The target was pyridoxamine 5'-phosphate oxidase from Desulfarculaceae.

Target sequence: MSQNEIKEQIAQYLGSHPFINLATVTAQGAPQAHTVAFAAQGATVYFGTRQDTRKAANMLANPQVAYVVDQDQYAAFTEITGVQMEGVAGQVTDAQEIARANALYAAKFGESATITPSEQHIVFKIGPVRAYFLDYSKGFGHKDLVEY

Starting binder: SFGILALILKIGLDEGEDPAVRAFLYAYFRWKRAKEKVKKAKKDKDGKNPKKLKKLKKKLKKAEKEYKKAKEAAKKRVKEFKEEEKKKKKKKQ

Every structure and binding effect described here was predicted by computation, not measured.

## Mutant 1: binder Arg22

The arginine 22 to lysine swap was predicted to spare affinity, so the starting binder remained the template. In helix 2, arginine had rested against target Phe19 and hydrogen bonded to target Thr35. Lysine, also long and positive, touched both without the hydrogen bond, suggesting that bond was dispensable.

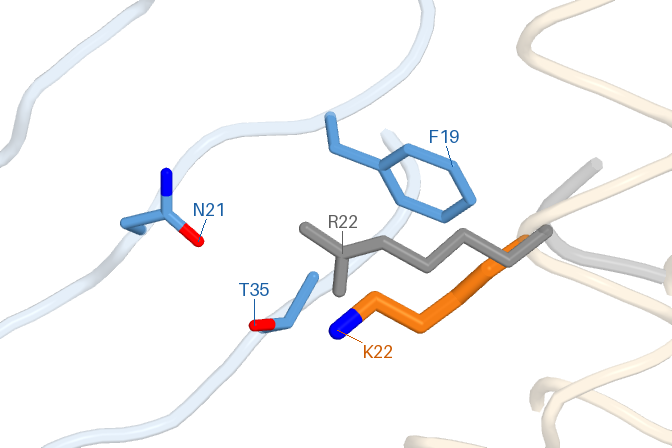
Arginine 22 to lysine near target Phe19, Asn21 and Thr35, with the old side chain gray, the new one orange and target residues blue. Here and below, any dashes link polar atoms that lie close in one sampled model; the discussion ignores those that don't recur across predictions.

## Mutant 2: binder Phe29

The phenylalanine 29 to tryptophan mutant lost predicted affinity and was dropped. This helix 2 ring sat against target Ser16, Pro18, Lys108 and Phe109. Tryptophan kept those neighbors, reached target His17 and hydrogen bonded to the Ser16 backbone. But the binder shifted, pulling its Leu9 off target Phe109 and its Leu25 off target Pro18. The larger ring probably fit only by displacing other packing.

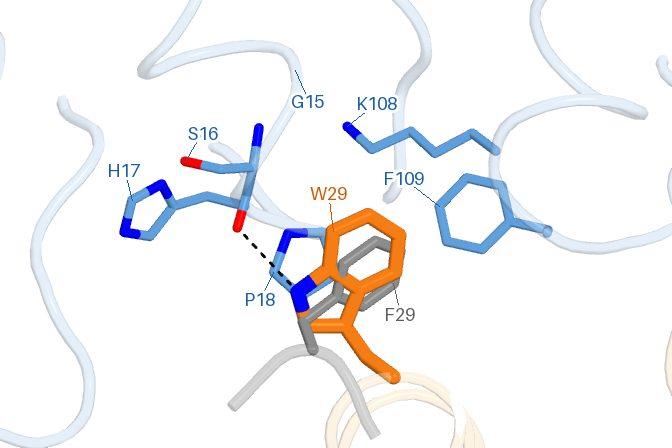
Phenylalanine 29 to tryptophan among target Ser16, His17, Pro18, Lys108 and Phe109.

## Mutant 3: binder Arg33

With arginine 33 changed to glutamine, modelled binding stayed put, as did the template. Arginine, on helix 2, had touched target Ser16 and His17, hydrogen bonded to the Ser16 backbone and formed a salt bridge with target Asp72. Glutamine kept only the backbone bond, which may be the part that mattered.

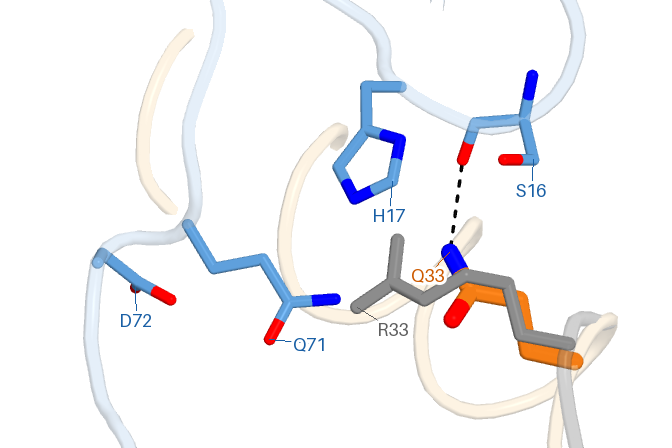
Arginine 33 to glutamine near target Ser16, His17, Gln71 and Asp72.

## Mutant 4: binder Glu66

Swapping glutamate 66 to lysine left computed affinity about the same and was not adopted. Both side chains merely grazed target Gln73 from helix 3, probably too remote for the charge reversal to matter. Binder Arg33 lost its salt bridge to target Asp72 at no evident cost.

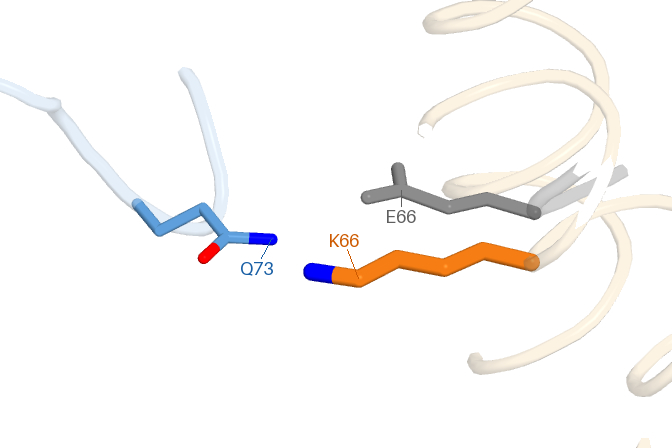
Glutamate 66 to lysine near target Gln73.

## Mutant 5: binder Arg33

The arginine 33 to tyrosine mutant was predicted to lose affinity and was set aside. Tyrosine only brushed target Ser16, giving up both the backbone hydrogen bond and the bridge to target Asp72. Glutamine had managed without the bridge, so the likelier problem was a rigid ring that could not make the backbone bond.

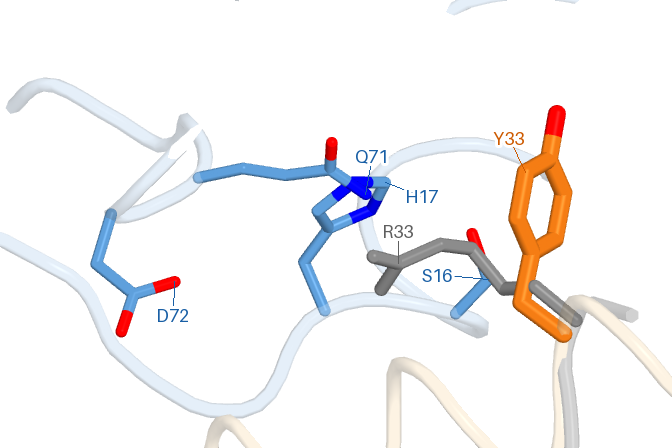
Arginine 33 to tyrosine near target Ser16, His17, Gln71 and Asp72.

## Mutant 6: binder Arg22

When arginine 22 became aspartate, predicted binding went down, and the template stood. Aspartate still met target Phe19 but no longer reached target Thr35, while binder Tyr26 came off target Pro18. Given that lysine was tolerated, this position seemed to need length, positive charge or both.

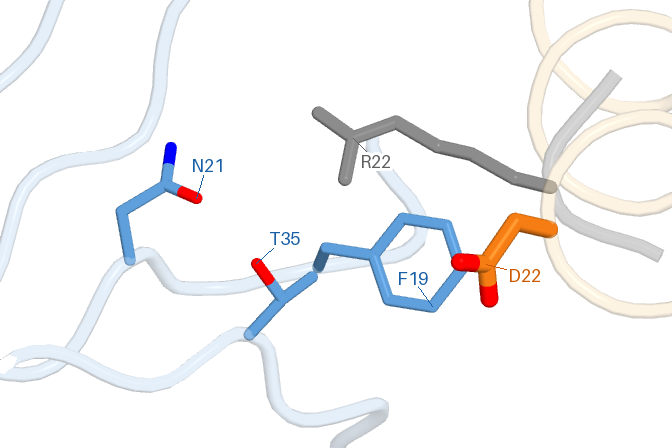
Arginine 22 to aspartate near target Phe19, Asn21 and Thr35.

## Mutant 7: binder Glu17

The glutamate 17 to leucine swap preserved modelled affinity and was not carried forward. This loop glutamate had only skimmed target Thr35, whereas leucine settled against target Phe19. The binder also shifted and its Leu5 left target Phe109, so gains and losses may have cancelled.

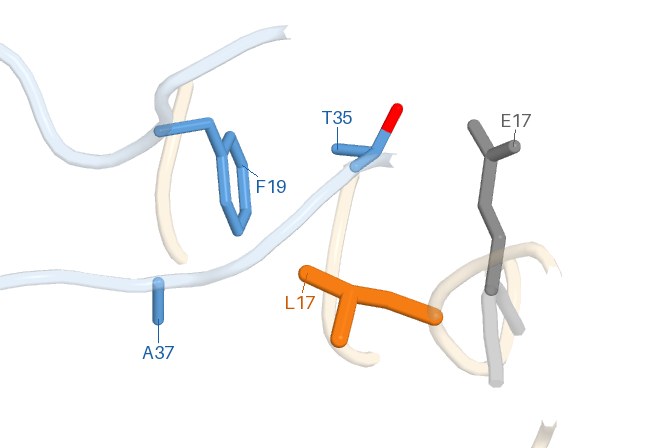
Glutamate 17 to leucine near target Phe19, Thr35 and Ala37.

## Mutant 8: binder Leu25

The leucine 25 to isoleucine mutant gave up predicted affinity and was discarded. Both residues contacted target Pro18 and Phe19 from helix 2, but with isoleucine the binder moved and its Leu9 lost target Phe109. Isoleucine branches closer to the backbone, which perhaps changed how the helix seated on this hydrophobic patch.

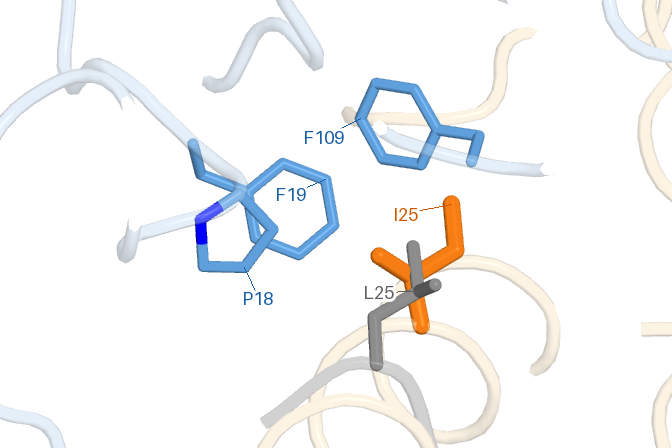
Leucine 25 to isoleucine near target Pro18, Phe19 and Phe109.

## Mutant 9: binder Leu5

With leucine 5 cut to alanine, computed binding held steady, and the template was unchanged. Leucine had leaned on target Phe109 from helix 1, and alanine hardly reached it. Either leucine contributed little, or a new hydrogen bond from binder Arg33 to target His17 compensated.

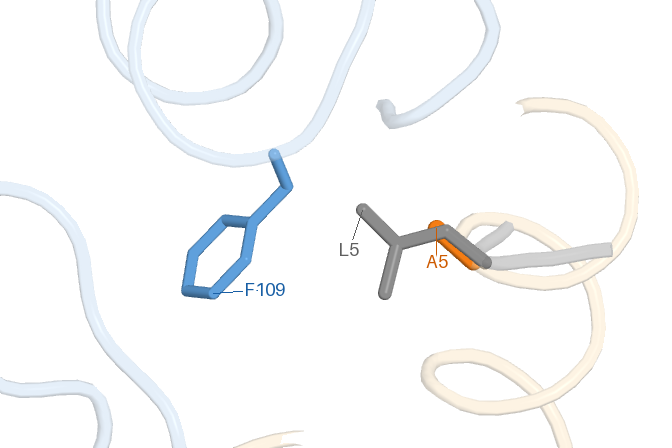
Leucine 5 to alanine near target Phe109.

## Mutant 10: binder Phe29

The phenylalanine 29 to tyrosine swap compromised predicted affinity and was dropped. Tyrosine kept the contacts with target Ser16, Pro18, Lys108 and Phe109 and added a hydrogen bond to the Lys108 backbone, so the contacts did not explain the loss. As with tryptophan, a larger, more polar ring may have suited the site less well.

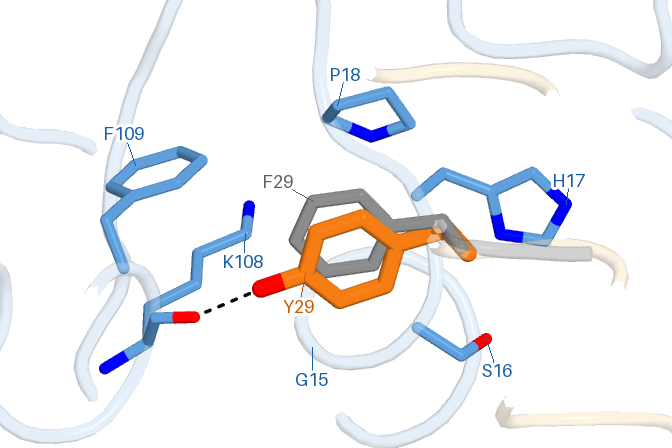
Phenylalanine 29 to tyrosine among target Ser16, Pro18, Lys108 and Phe109.

## Mutant 11: binder Lys32

The lysine 32 to phenylalanine mutant was predicted to lose a great deal of affinity and was rejected. Lysine had only glanced off target Lys108, while the ring pressed against it. The binder moved, its Leu5 and Leu9 leaving target Phe109 and its Ala6 leaving target Ser112. Bulk at this edge apparently levered helix 1 out of place.

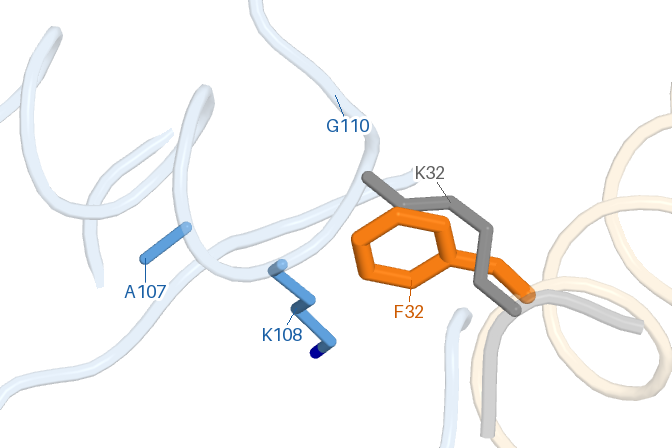
Lysine 32 to phenylalanine near target Ala107, Lys108 and Gly110, with the old binder laid onto the new pose.

## Mutant 12: binder Arg30

When arginine 30 became proline, modelled binding fell sharply, and the template stayed. Arginine had formed a salt bridge with target Asp72 and touched target Gln73. Proline made no lasting contact, and binder Arg33 lost its own bridge to Asp72. Proline also lacks the backbone NH that a helix needs, so distortion of helix 2 may have mattered as much as the missing charge.

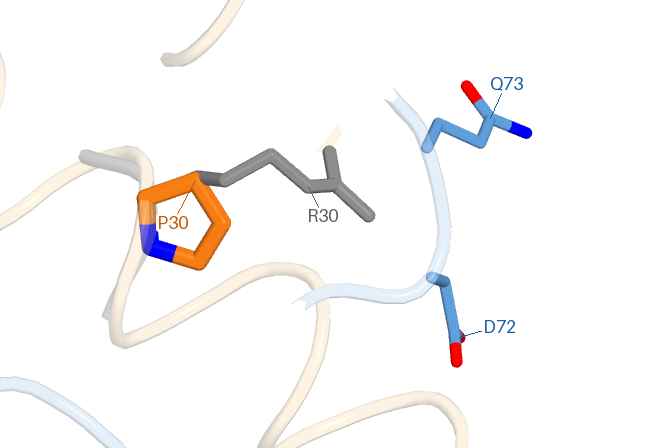
Arginine 30 to proline near target Asp72 and Gln73.

## Mutant 13: binder Gly3

The glycine 3 to leucine swap made no real difference to predicted affinity and was not kept. Neither residue held a stable target contact from this N-terminal loop, so the added hydrophobic surface presumably went unused.

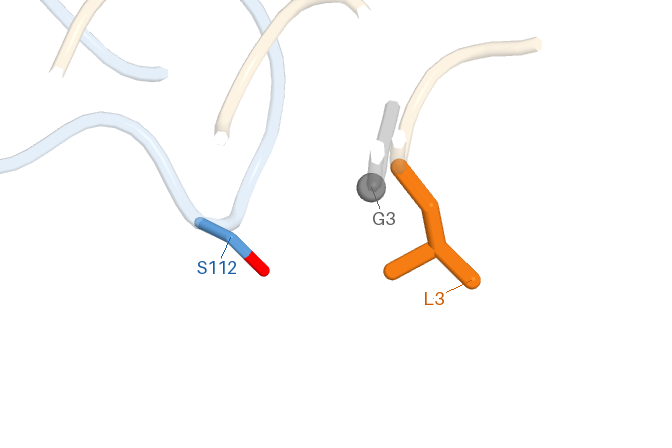
Glycine 3 to leucine near target Ser112.

## Mutant 14: binder Phe29

The phenylalanine 29 to alanine mutant lost much of its computed affinity and was discarded. Alanine retained target Pro18 but abandoned target Ser16, Lys108 and Phe109. The binder slid, with its Ala6 and Leu9 changing partners. Together with the larger rings, this suggested that phenylalanine was a closely fitted anchor.

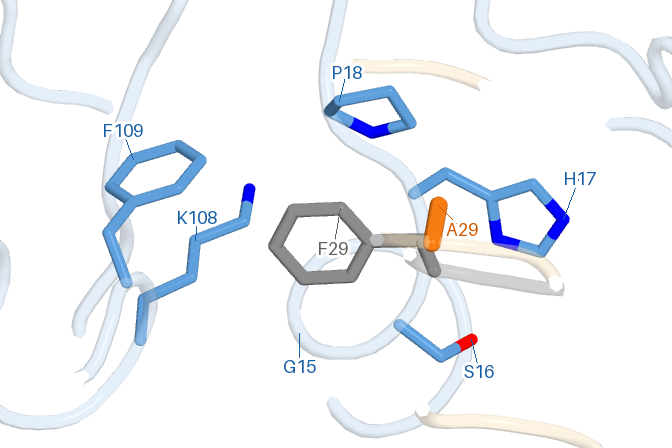
Phenylalanine 29 to alanine among target Ser16, Pro18, Lys108 and Phe109.

## Mutant 15: binder Phe2

With phenylalanine 2 changed to tyrosine, predicted binding stayed level, and the template did not change. The original ring only flicked past target Glu111 and Ser112, and tyrosine had no consistent partner. This end of the chain seemed to contribute little.

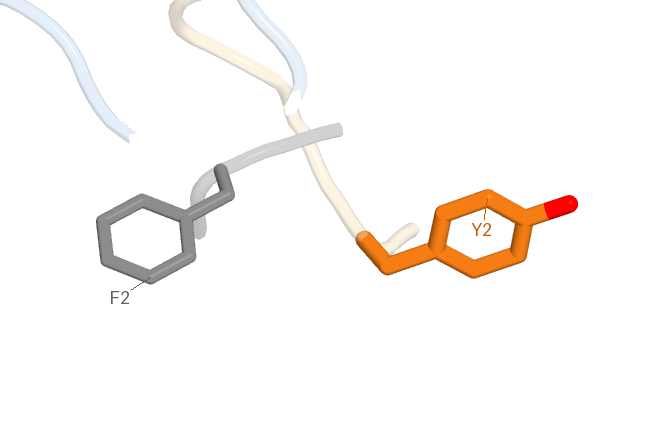
Phenylalanine 2 to tyrosine, with the old binder laid onto the new pose and no target residue close enough to draw.

## Mutant 16: binder Asp14

The aspartate 14 to glutamate swap boosted predicted affinity, and this mutant became the template. From helix 1, aspartate had scarcely reached target Arg50 and His121. Glutamate formed a salt bridge with Arg50 and a hydrogen bond with His121, while binder Leu13 gained contact with target Thr49. One extra methylene apparently brought the same charge within range, outweighing the loss of the bridge from binder Arg33 to target Asp72.

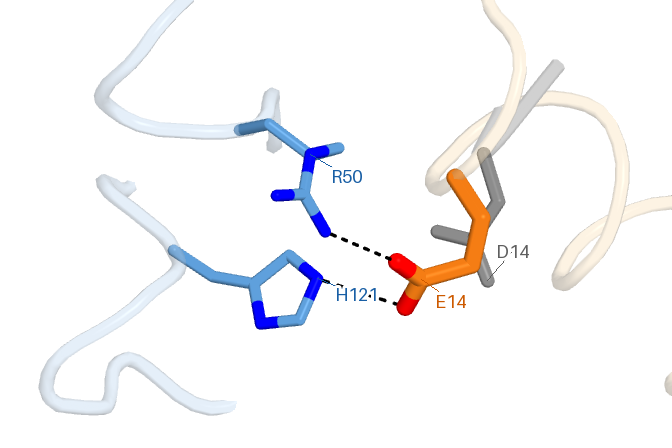
Aspartate 14 to glutamate near target Arg50 and His121.

## Mutant 17: binder Leu25

On the Glu14 template, the leucine 25 to isoleucine mutant lost heavily in modelled affinity and was dropped. Contacts with target Pro18 and Phe19 again survived, and again the binder shifted. Its Leu13 left target Thr49 and His121 for Phe109, while its Leu5 lost that ring. The penalty may have been greater here because the shift undid the packing that had come with Glu14.

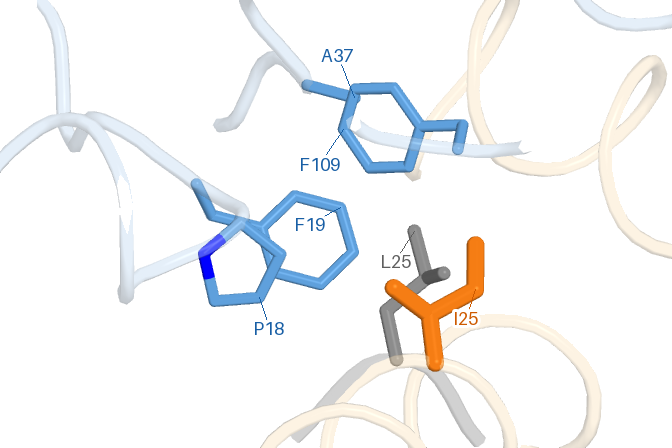
Leucine 25 to isoleucine near target Pro18, Phe19, Ala37 and Phe109.

## Mutant 18: binder Leu5

When leucine 5 became methionine on the Glu14 template, predicted binding went up, and the swap was kept. Both residues lay against target Phe109, and binder Arg33 gained packing and a hydrogen bond with target Gln71. Since alanine had been tolerated earlier, leucine may have been underusing a spot that flexible methionine fit better, though the local contacts did not establish that.

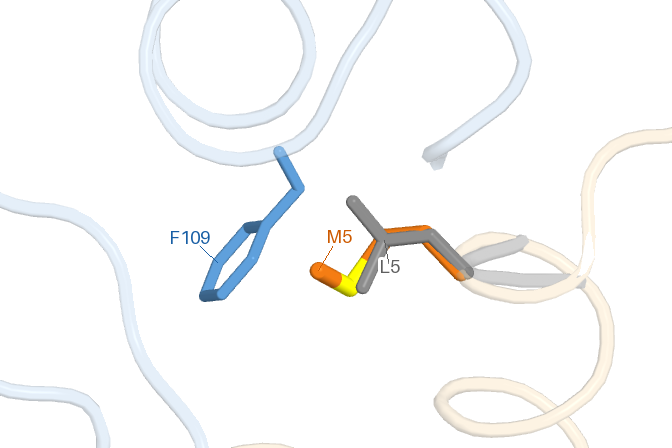
Leucine 5 to methionine near target Phe109.

## What this target wants from a binder

The best design combined aspartate 14 to glutamate with leucine 5 to methionine. It was predicted to bind far better than the starting binder, with a confidently modelled interface.

Final binder: SFGIMALILKIGLEEGEDPAVRAFLYAYFRWKRAKEKVKKAKKDKDGKNPKKLKKLKKKLKKAEKEYKKAKEAAKKRVKEFKEEEKKKKKKKQ

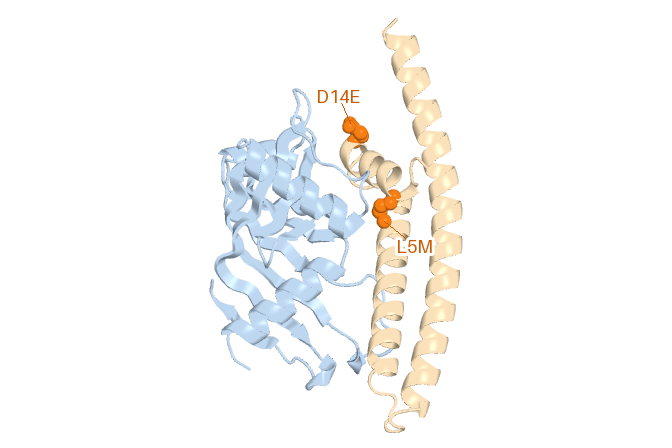
The final complex, with the target pale blue, the binder pale orange and the side chains that differ from the start as orange spheres.

The predictions favored a closely fitted hydrophobic center over target Pro18, Phe19 and Phe109. Binder Phe29 and Leu25 were the sensitive positions, preferring a plain phenyl ring and leucine's particular shape. Binder Tyr26 extended that surface, while Met5 and Leu9 covered target Phe109 and Leu13 lay against target Gly48, Thr49 and His121. Binder positions 9, 13 and 26 were never varied.

Around that center, the predictions favored polar side chains with enough reach. On the binder, that meant glutamate at 14 for target Arg50 and His121, arginine or lysine at 22 beside target Phe19, and arginine or glutamine at 33 for the target Ser16 backbone. Binder Arg30 paired with target Asp72, though only proline was tried in its place. In the final model, binder Glu17 also hydrogen bonded to target Thr35, and binder Lys59 bridged to target Glu79.

The predictions argued against enlarging or shrinking the binder's ring at 29, and against isoleucine at 25, aspartate at 22, proline at 30, phenylalanine at 32 and tyrosine at 33. Swaps at the outlying positions 2, 3 and 66 changed little. A new local contact often failed to improve predicted binding, especially when it came with helix 1 slipping off target Phe109.